Scientist: The target is an FMN-binding protein from Brenneria rubrifaciens, and the binder is a nanobody, numbered sequentially along its chain.

Target: MKKLIPAMLTALTLSFSLSAHSSATAPYKDGTYTGKGQGKEGEIEVSVSIKDGQIVNAEVVKHEDTEALMMGVVDNVVPELIEKQDINDVDAVTGATMSSDGVINAIKQALEQAKN

Starting design: QVQLQESGGGLVQAGGSLRLSCKASGITVDESNMTWYRQAPGKERELVALILIGKSPRTVDSVKGRFTISRDNVQNTVYLEMNNLKPEDTAVYYCNAQEFDSGPEYWGQGTQVTVSS

Co-folded model of the target and the binder:
């Protein structure tokens, strides 16, 4: 153990902070995953796409909620998810909380399946 | 009691413009999801445009670039500005309000828009 690794890496500390973040494991395996969540009027099913370890798309494939509410939810939740890459940082749409929660929970379920 | 009253409909030639108004009472338009729907004879009611609470206006693709939804919070009114009207835009236009998605939807009586060729 020895030697130099814990002490010598002033420069390695710089490179290790970047490498440790990128060389661990990507949080998600590439692929397309479906998840389900409870919406206002029924079950919501989403499809989440992962490419190069990143979320690149999410779409609602089935729902029974109000079309206008779901359109507004998707328009706000999906871009925020792609920007932030963490479903826990995505906000529900205030006037459509039950539909938002259904979509967000469906995405969470899909992402659990995608975890490395 | 919540009331929505649409106005501004009428007969217009193709290529023309109309602005519909939805005057609300009993709710505030900036604290509600506001939506325009339309229904042509023999067809199902369809979504046209919406503004969700705190979000930007949105129109459906079939009217994108021609229709604009907006709010006037001082007048407690929602508008649908319709430009470059086509005969297929002929319908009764309805305003809809909902304060939250678990709450009741309120509907106006509708205003007729007729676009002649």
């Amino acid at each position: 153990m020895k030697k130099l690794i814990p002490a010598m890496l002033t420069a390695l500390t710089l490179s290790f902070s970047l490498s440790a973040h990128s060389s661990a494991t990507a949080p998600y395996k590439d692929g397309t995953y479906t998840g389900k969540g409870q919406g206002k009027e029924g079950e919501i099913e989403v499809s989440v796409s992962i490419k190069d370890g990143q979320i690149v798309n999410a779409e609602v494939v089935k729902h029974e909620d109000t079309e206008a509410l779901m359109m507004g939810v998707v328009d706000n939740v999906v871009p925020e998810l792609i920007e932030k890459q963490d479903i826990n940082d995505v906000d529900a749409v205030t006037g459509a909380t039950m539909s938002s929660d259904g979509v967000i929970n469906a995405i969470k379920q899909a992402l659990e399946q995608a975890k490395n | 009691q919540v009331q929505l009253q649409e106005s501004g409909g009428g007969l217009v030639q193709a290529g023309g413009s109309l602005r519909l108004s939805c005057k609300a009472s009993g709710i505030t338009v900036d604290e509600s999801n506001m939506t325009w729907y339309r229904q042509a004879p023999g067809k199902e009611r369809e979504l046209v445009a919406l503004i969700l609470i705190g979000k930007s206006p949105r129109t459906v693709d079939s009217v994108k670039g021609r229709f604009t939804i907006s709010r006037d919070n001082v007048q407690n009114t929602v508008y649908l500005e319709m430009n470059n009207l086509k005969p297929e835009d002929t319908a009764v236009y309805y305003c809809n309000a909902q304060e939250f998605d678990s709450g009741p939807e309120y509907w106006g009586q509708g205003t007729q828009v007729t676009v002649s060729s």

How does the nanobody sit?

Colleague: Every structure and binding outcome here is computed rather than measured. The binder's framework Leu47 and its CDR2 residues Leu50, Leu52, Lys55 and Arg58 lie along a target helix spanning Ala68 to Asn76, where Arg58 forms a salt bridge with target Asp75. In CDR1, Asn33 hydrogen-bonds to the backbone of Gly95 in a target loop. In CDR3, Asp101 hydrogen-bonds to the target backbone at Lys40, Gly95 and the helical stretch Thr97, Met98 and Ser99.

Scientist: In the model, does N33W tighten or loosen the complex?

Colleague: It loosens it greatly. Binder Asn33 had its hydrogen bond to target Gly95, whereas the tryptophan design finds no reliable placement. The large ring may lack room among its present neighbours. The starting design remains the parent sequence.

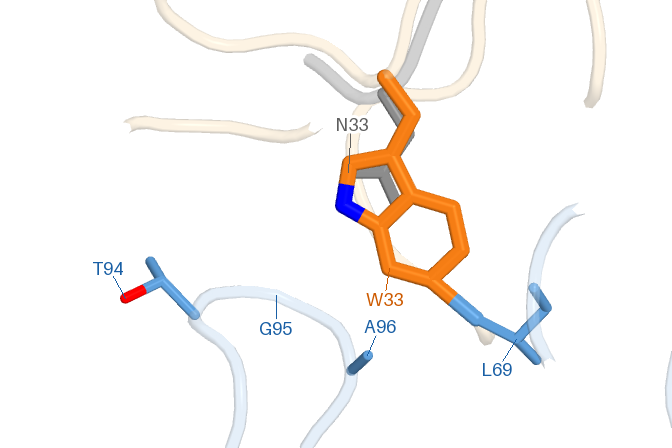
N33W near target Leu69 and Thr94 to Ala96, with the old side chain gray, the new one orange and target residues blue. Only one of the repeated predictions is pictured each time, with dashes for its possible hydrogen bonds; some don't hold up in repeat predictions, and the text doesn't count them.

Scientist: Will the target be bound less tightly after L52M+F100D?

Colleague: No, more tightly, by prediction. Binder Leu52 rested on target Gly72, and the flexible methionine also reaches Leu69. In CDR3, Phe100 only grazed target Gly95, and aspartate brushes Gly95 to Thr97. Binder Lys55 loses contact with target Val93. Broader helix packing could explain the gain, but neither mutation is isolated. Both enter the parent sequence.

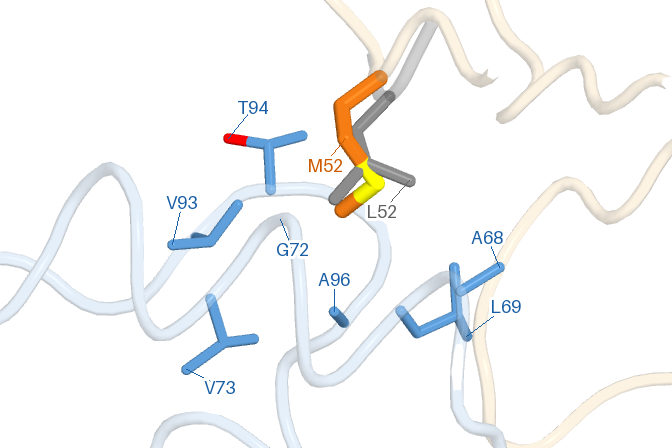
L52M among target residues including Leu69, Gly72 and Val93.

Scientist: What does N33F+D100E do to affinity?

Colleague: Nothing discernible in the prediction. Binder Phe33 keeps asparagine's packing on target Leu69 but cannot hydrogen-bond to Gly95. Binder Glu100 settles against Gly95, and Asp101 picks up Leu69. Extra packing may offset the lost bond. The parent sequence stays.

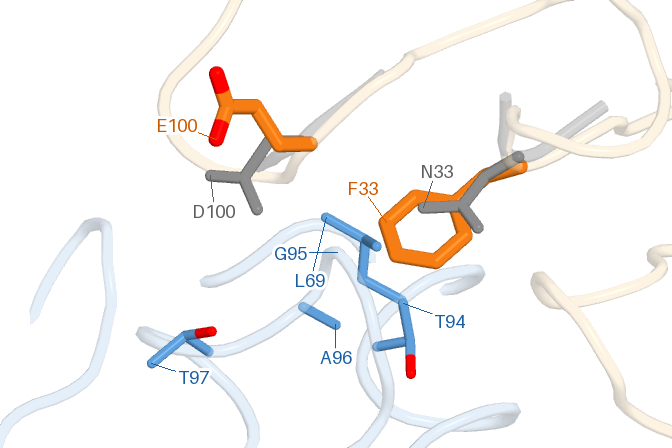
N33F+D100E beside target Leu69 and Thr94 to Thr97.

Scientist: Weaker or stronger: the binder with D101T+S102E?

Colleague: Far weaker in the model, with no dependable pose. Binder Ser102 only skimmed target Lys40 and Met98, but Asp101 bonded to the backbone of Thr97 to Ser99 and to the Ser99 side chain. A carboxylate suits backbone NH groups, so its loss is the likelier cause, though the mutations come together. Neither is kept.

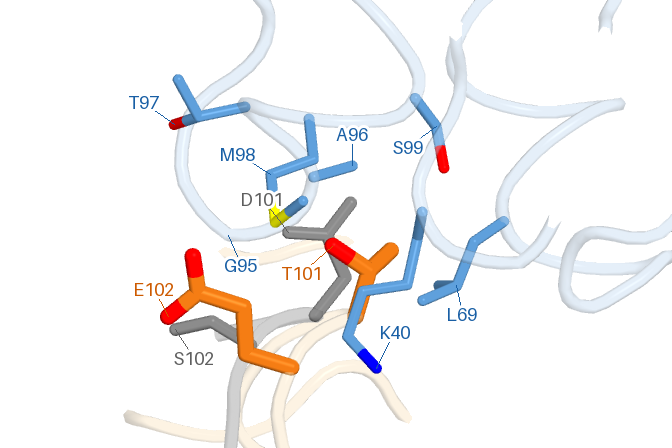
D101T+S102E near target Lys40 and Gly95 to Ser99.

Scientist: Which way is K55R+D101F predicted to shift affinity?

Colleague: Sharply downward, and both are dropped. Binder Lys55 leaned on target Asn76, and arginine preserves its charge, while phenylalanine cannot accept the hydrogen bonds that the Asp101 side chain did. I suspect the latter change, but there is no trustworthy pose to inspect.

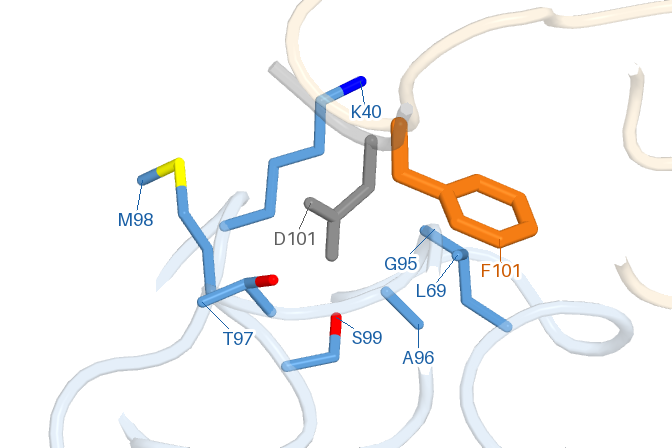
D101F beside target Lys40, Leu69 and Gly95 to Ser99.

Scientist: Is R58N+D100F a better binder, a worse one, or equivalent?

Colleague: A much worse one, as computed. Binder Asn58 still touches target Met71, but trades the Asp75 salt bridge for a hydrogen bond. The restored Phe100 merely grazes target Gly95, and binder Asp101 gains contact with Lys40. Either lost charge might matter, although these modest contact changes hardly explain so large a drop. The parent sequence stands.

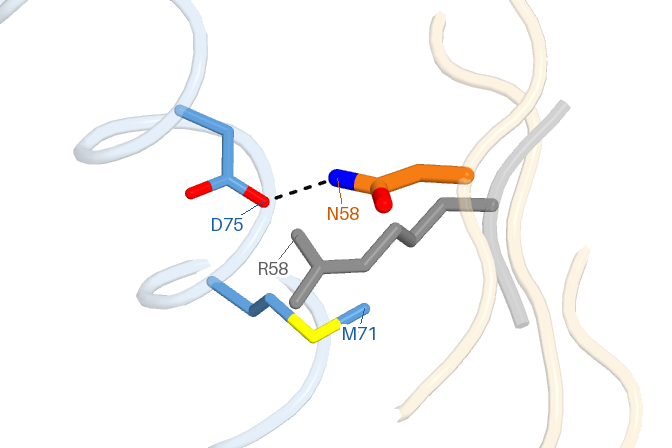
R58N with target Met71 and Asp75.

Scientist: Does L50V+R58D tighten or loosen the modelled complex?

Colleague: Neither; it is about unchanged. Binder Asp58 replaces the salt bridge with a like charge near target Asp75. However, Val50 adds target Met71 to leucine's Ala68 contact, and binder Thr35, Leu47 and Val60 gain packing on target Ala68, Glu67 and Met71, respectively. That may compensate for the repulsion. Neither mutation carries forward.

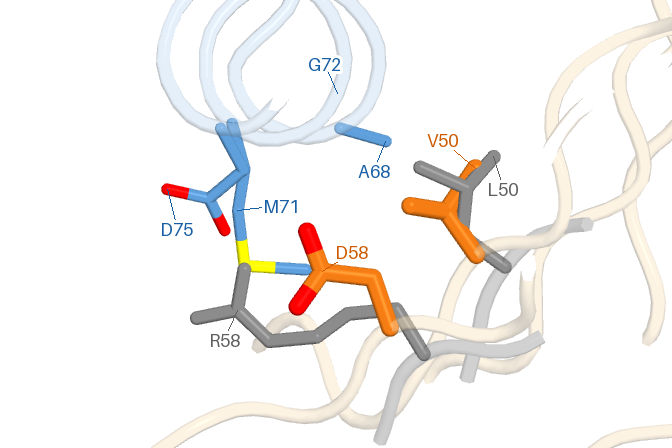
L50V+R58D against target Ala68, Met71, Gly72 and Asp75.

Scientist: Should we expect the target to be held less tightly after R58Y?

Colleague: Yes, less tightly. Binder Tyr58 lies on target Ala68 and Met71, but the salt bridge is gone and binder Leu47 loses Met71. New hydrogen bonds from binder Lys55 to target Asn76 and from Asp100 to target Gly95 apparently fail to compensate. Arg58 stays.

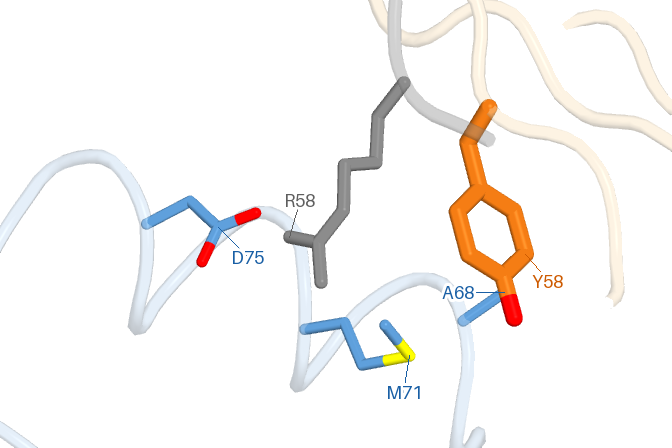
R58Y beside target Ala68, Met71 and Asp75.

Scientist: How does D101Y affect affinity?

Colleague: Predicted affinity falls steeply, and no convincing complex forms. This design isolates binder position 101. A bulky, neutral ring probably cannot take over aspartate's bonds to target Thr97 to Ser99, even with its hydroxyl. It is discarded.

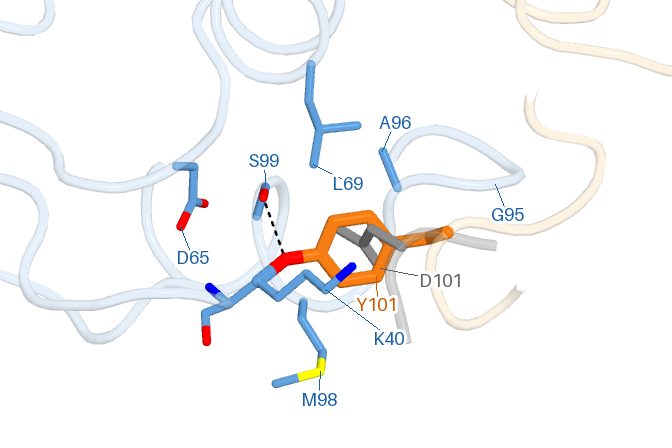
D101Y near target Lys40, Asp65, Gly95, Met98 and Ser99.

Scientist: Is the binder weaker or stronger with D101E?

Colleague: Stronger, the model says. Binder Glu101 retains hydrogen bonds to target Gly95, Met98 and Ser99, loses those to Lys40 and Thr97, and now packs against Lys40, Leu69 and Ser99. Binder Arg58 also nestles against target Asp75. The longer side chain may seat the same carboxylate better, despite approaching the negative target Asp65. It joins the parent sequence.

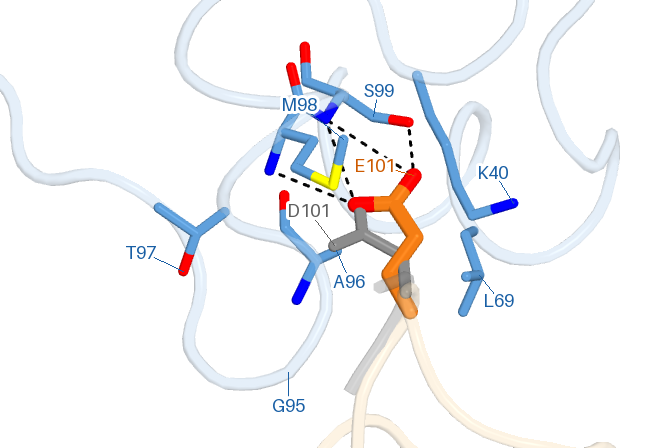
D101E with target Lys40, Leu69 and Gly95 to Ser99.

Scientist: Predict the direction in which S102G shifts affinity.

Colleague: Neither direction; affinity is likely unchanged. Like serine, binder Gly102 makes only glancing contact with target Lys40 and Met98, suggesting that the hydroxyl contributes little. The parent sequence keeps serine.

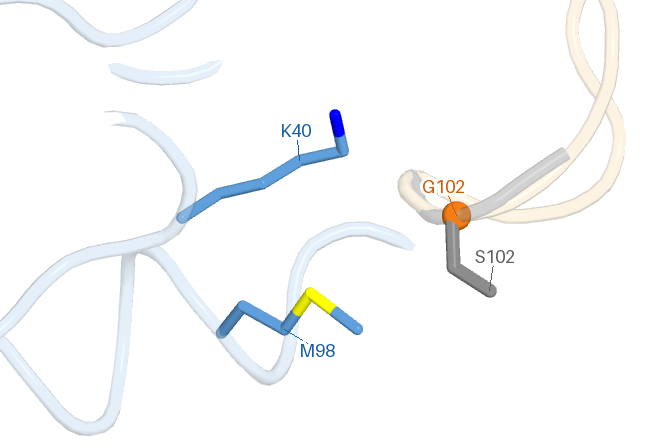
S102G near target Lys40 and Met98.

Scientist: And M52A: better binder, worse binder, or equivalent?

Colleague: A far worse binder in the prediction. Binder Met52 covered target Leu69 and Gly72, while alanine just brushes Val93. Binder Asn33 also loses its bond to target Gly95. The mutation probably leaves a hollow over the helix that nothing fills, and it is not retained.

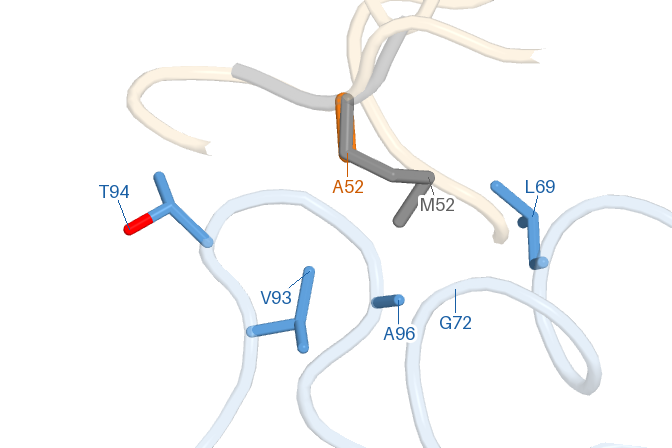
M52A among target Leu69, Gly72, Val93, Thr94 and Ala96.

Scientist: In the model, is the complex tighter or looser with E101H+S102W?

Colleague: Much looser, without a credible pose. Histidine removes the binder carboxylate that engaged target Met98 and Ser99, and tryptophan adds bulk where serine hardly reached the target. The lost acid fits the earlier pattern, but either could contribute. Both are set aside.

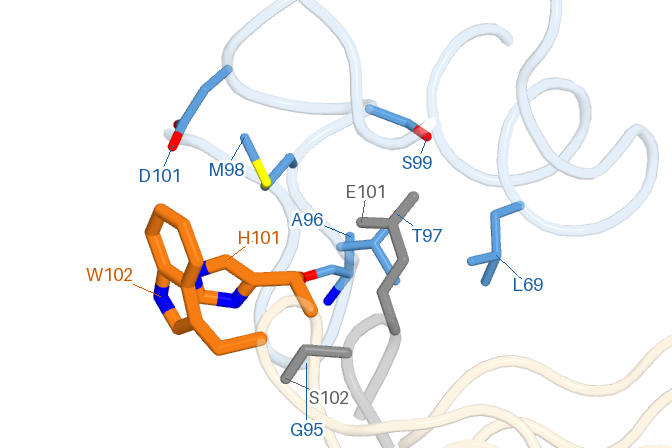
E101H+S102W near target Leu69, Gly95 to Ser99 and the target's own Asp101.

Scientist: Will the target be bound less tightly after Q98K+E101Y?

Colleague: Yes, far less tightly by prediction, and the placement is unresolved. In CDR3, binder Gln98 had only faint contact with target Leu69. Tyrosine at 101 was already very costly alone, so losing glutamate's hydrogen bonds could suffice, leaving lysine's effect unknown. The parent sequence is unchanged.

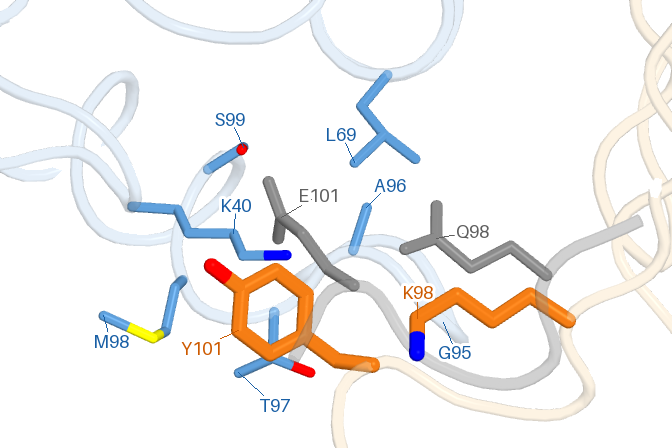
Q98K+E101Y beside target Lys40, Leu69 and Gly95 to Ser99.

Scientist: What is the effect of L50R+D100W on affinity?

Colleague: Computed affinity decreases greatly, with no reliable docking. Binder Leu50 packed against target Met71, a nonpolar patch that probably suits a long, charged arginine poorly. Tryptophan might also crowd the target loop, where binder Asp100 skimmed Gly95. The effects cannot be separated, and neither mutation stays.

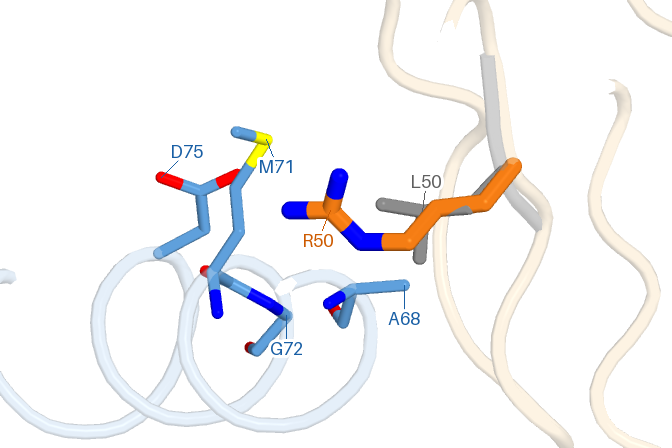
L50R laid onto the parent sequence's pose, with target Ala68, Met71, Gly72 and Asp75.

Scientist: Weaker or stronger with N33W+M52A?

Colleague: Predicted to be stronger, although each mutation alone was very damaging. Binder Trp33 takes over Met52's packing on target Leu69 and Gly72, and extends to Val93 and Ala96. It hydrogen-bonds to the backbone of target Thr94, replacing asparagine's bond to Gly95. Binder Ala52 only brushes Val93, and Glu101 gives up packing on Leu69 and Ser99. Alanine presumably opens room that Leu52 denied the ring, while the ring fills the hollow alanine leaves. Both enter the parent sequence.

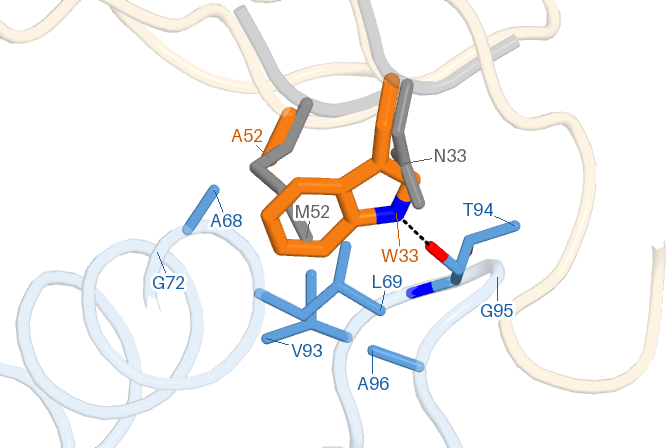
N33W+M52A among target Ala68, Leu69, Gly72 and Val93 to Ala96.

Scientist: In which direction does I53L+R58D move affinity?

Colleague: Downward; it likely drops a long way. In CDR2, leucine keeps isoleucine's contact with target Thr94. Binder Asp58 swaps the salt bridge for repulsion near target Asp75, and Glu101 loses its bond to the Ser99 side chain. Those losses may explain it, but Asp58 was tolerated alongside Val50, so charge reversal cannot simply take all the blame. Neither is adopted.

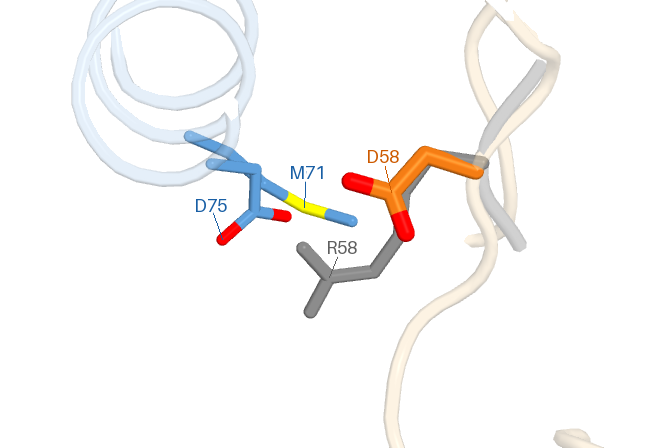
R58D with target Met71 and Asp75.

Scientist: Which design is best overall?

Colleague: The one carrying N33W+L52A+F100D+D101E relative to the start. It is predicted to bind far better, with a confidently modelled interface.

Final design: QVQLQESGGGLVQAGGSLRLSCKASGITVDESWMTWYRQAPGKERELVALIAIGKSPRTVDSVKGRFTISRDNVQNTVYLEMNNLKPEDTAVYYCNAQEDESGPEYWGQGTQVTVSS

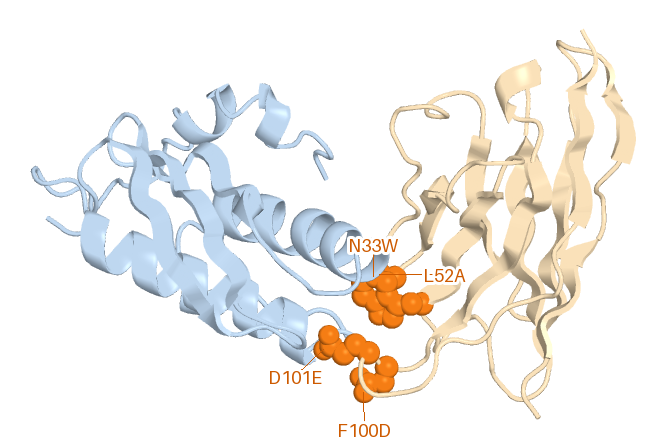
The whole final complex, with the target pale blue, the binder pale orange and side chains that differ from the start as orange spheres.

Scientist: What does this target want from a binder?

Colleague: The predictions favor an acid at binder position 101, glutamate over aspartate, hydrogen-bonding to target Thr97 to Ser99. They also favor filling the space by target Leu69, Gly72 and Val93, best done here by Trp33 paired with a small Ala52.

Along the helix, they favor nonpolar side chains at binder positions 47, 50 and 60 over target Ala68 and Met71. Arg58 is the safest partner for target Asp75, though its salt bridge is not indispensable in every setting. Binder position 100 can be aspartate or glutamate, and 102 serine or glycine.

They argue against removing the acid at 101, placing Trp33 beside Leu52, or shrinking 52 without filling the gap. Arginine at 50 and aromatics at 100 also look risky, although those appear as mutations only in combination with others.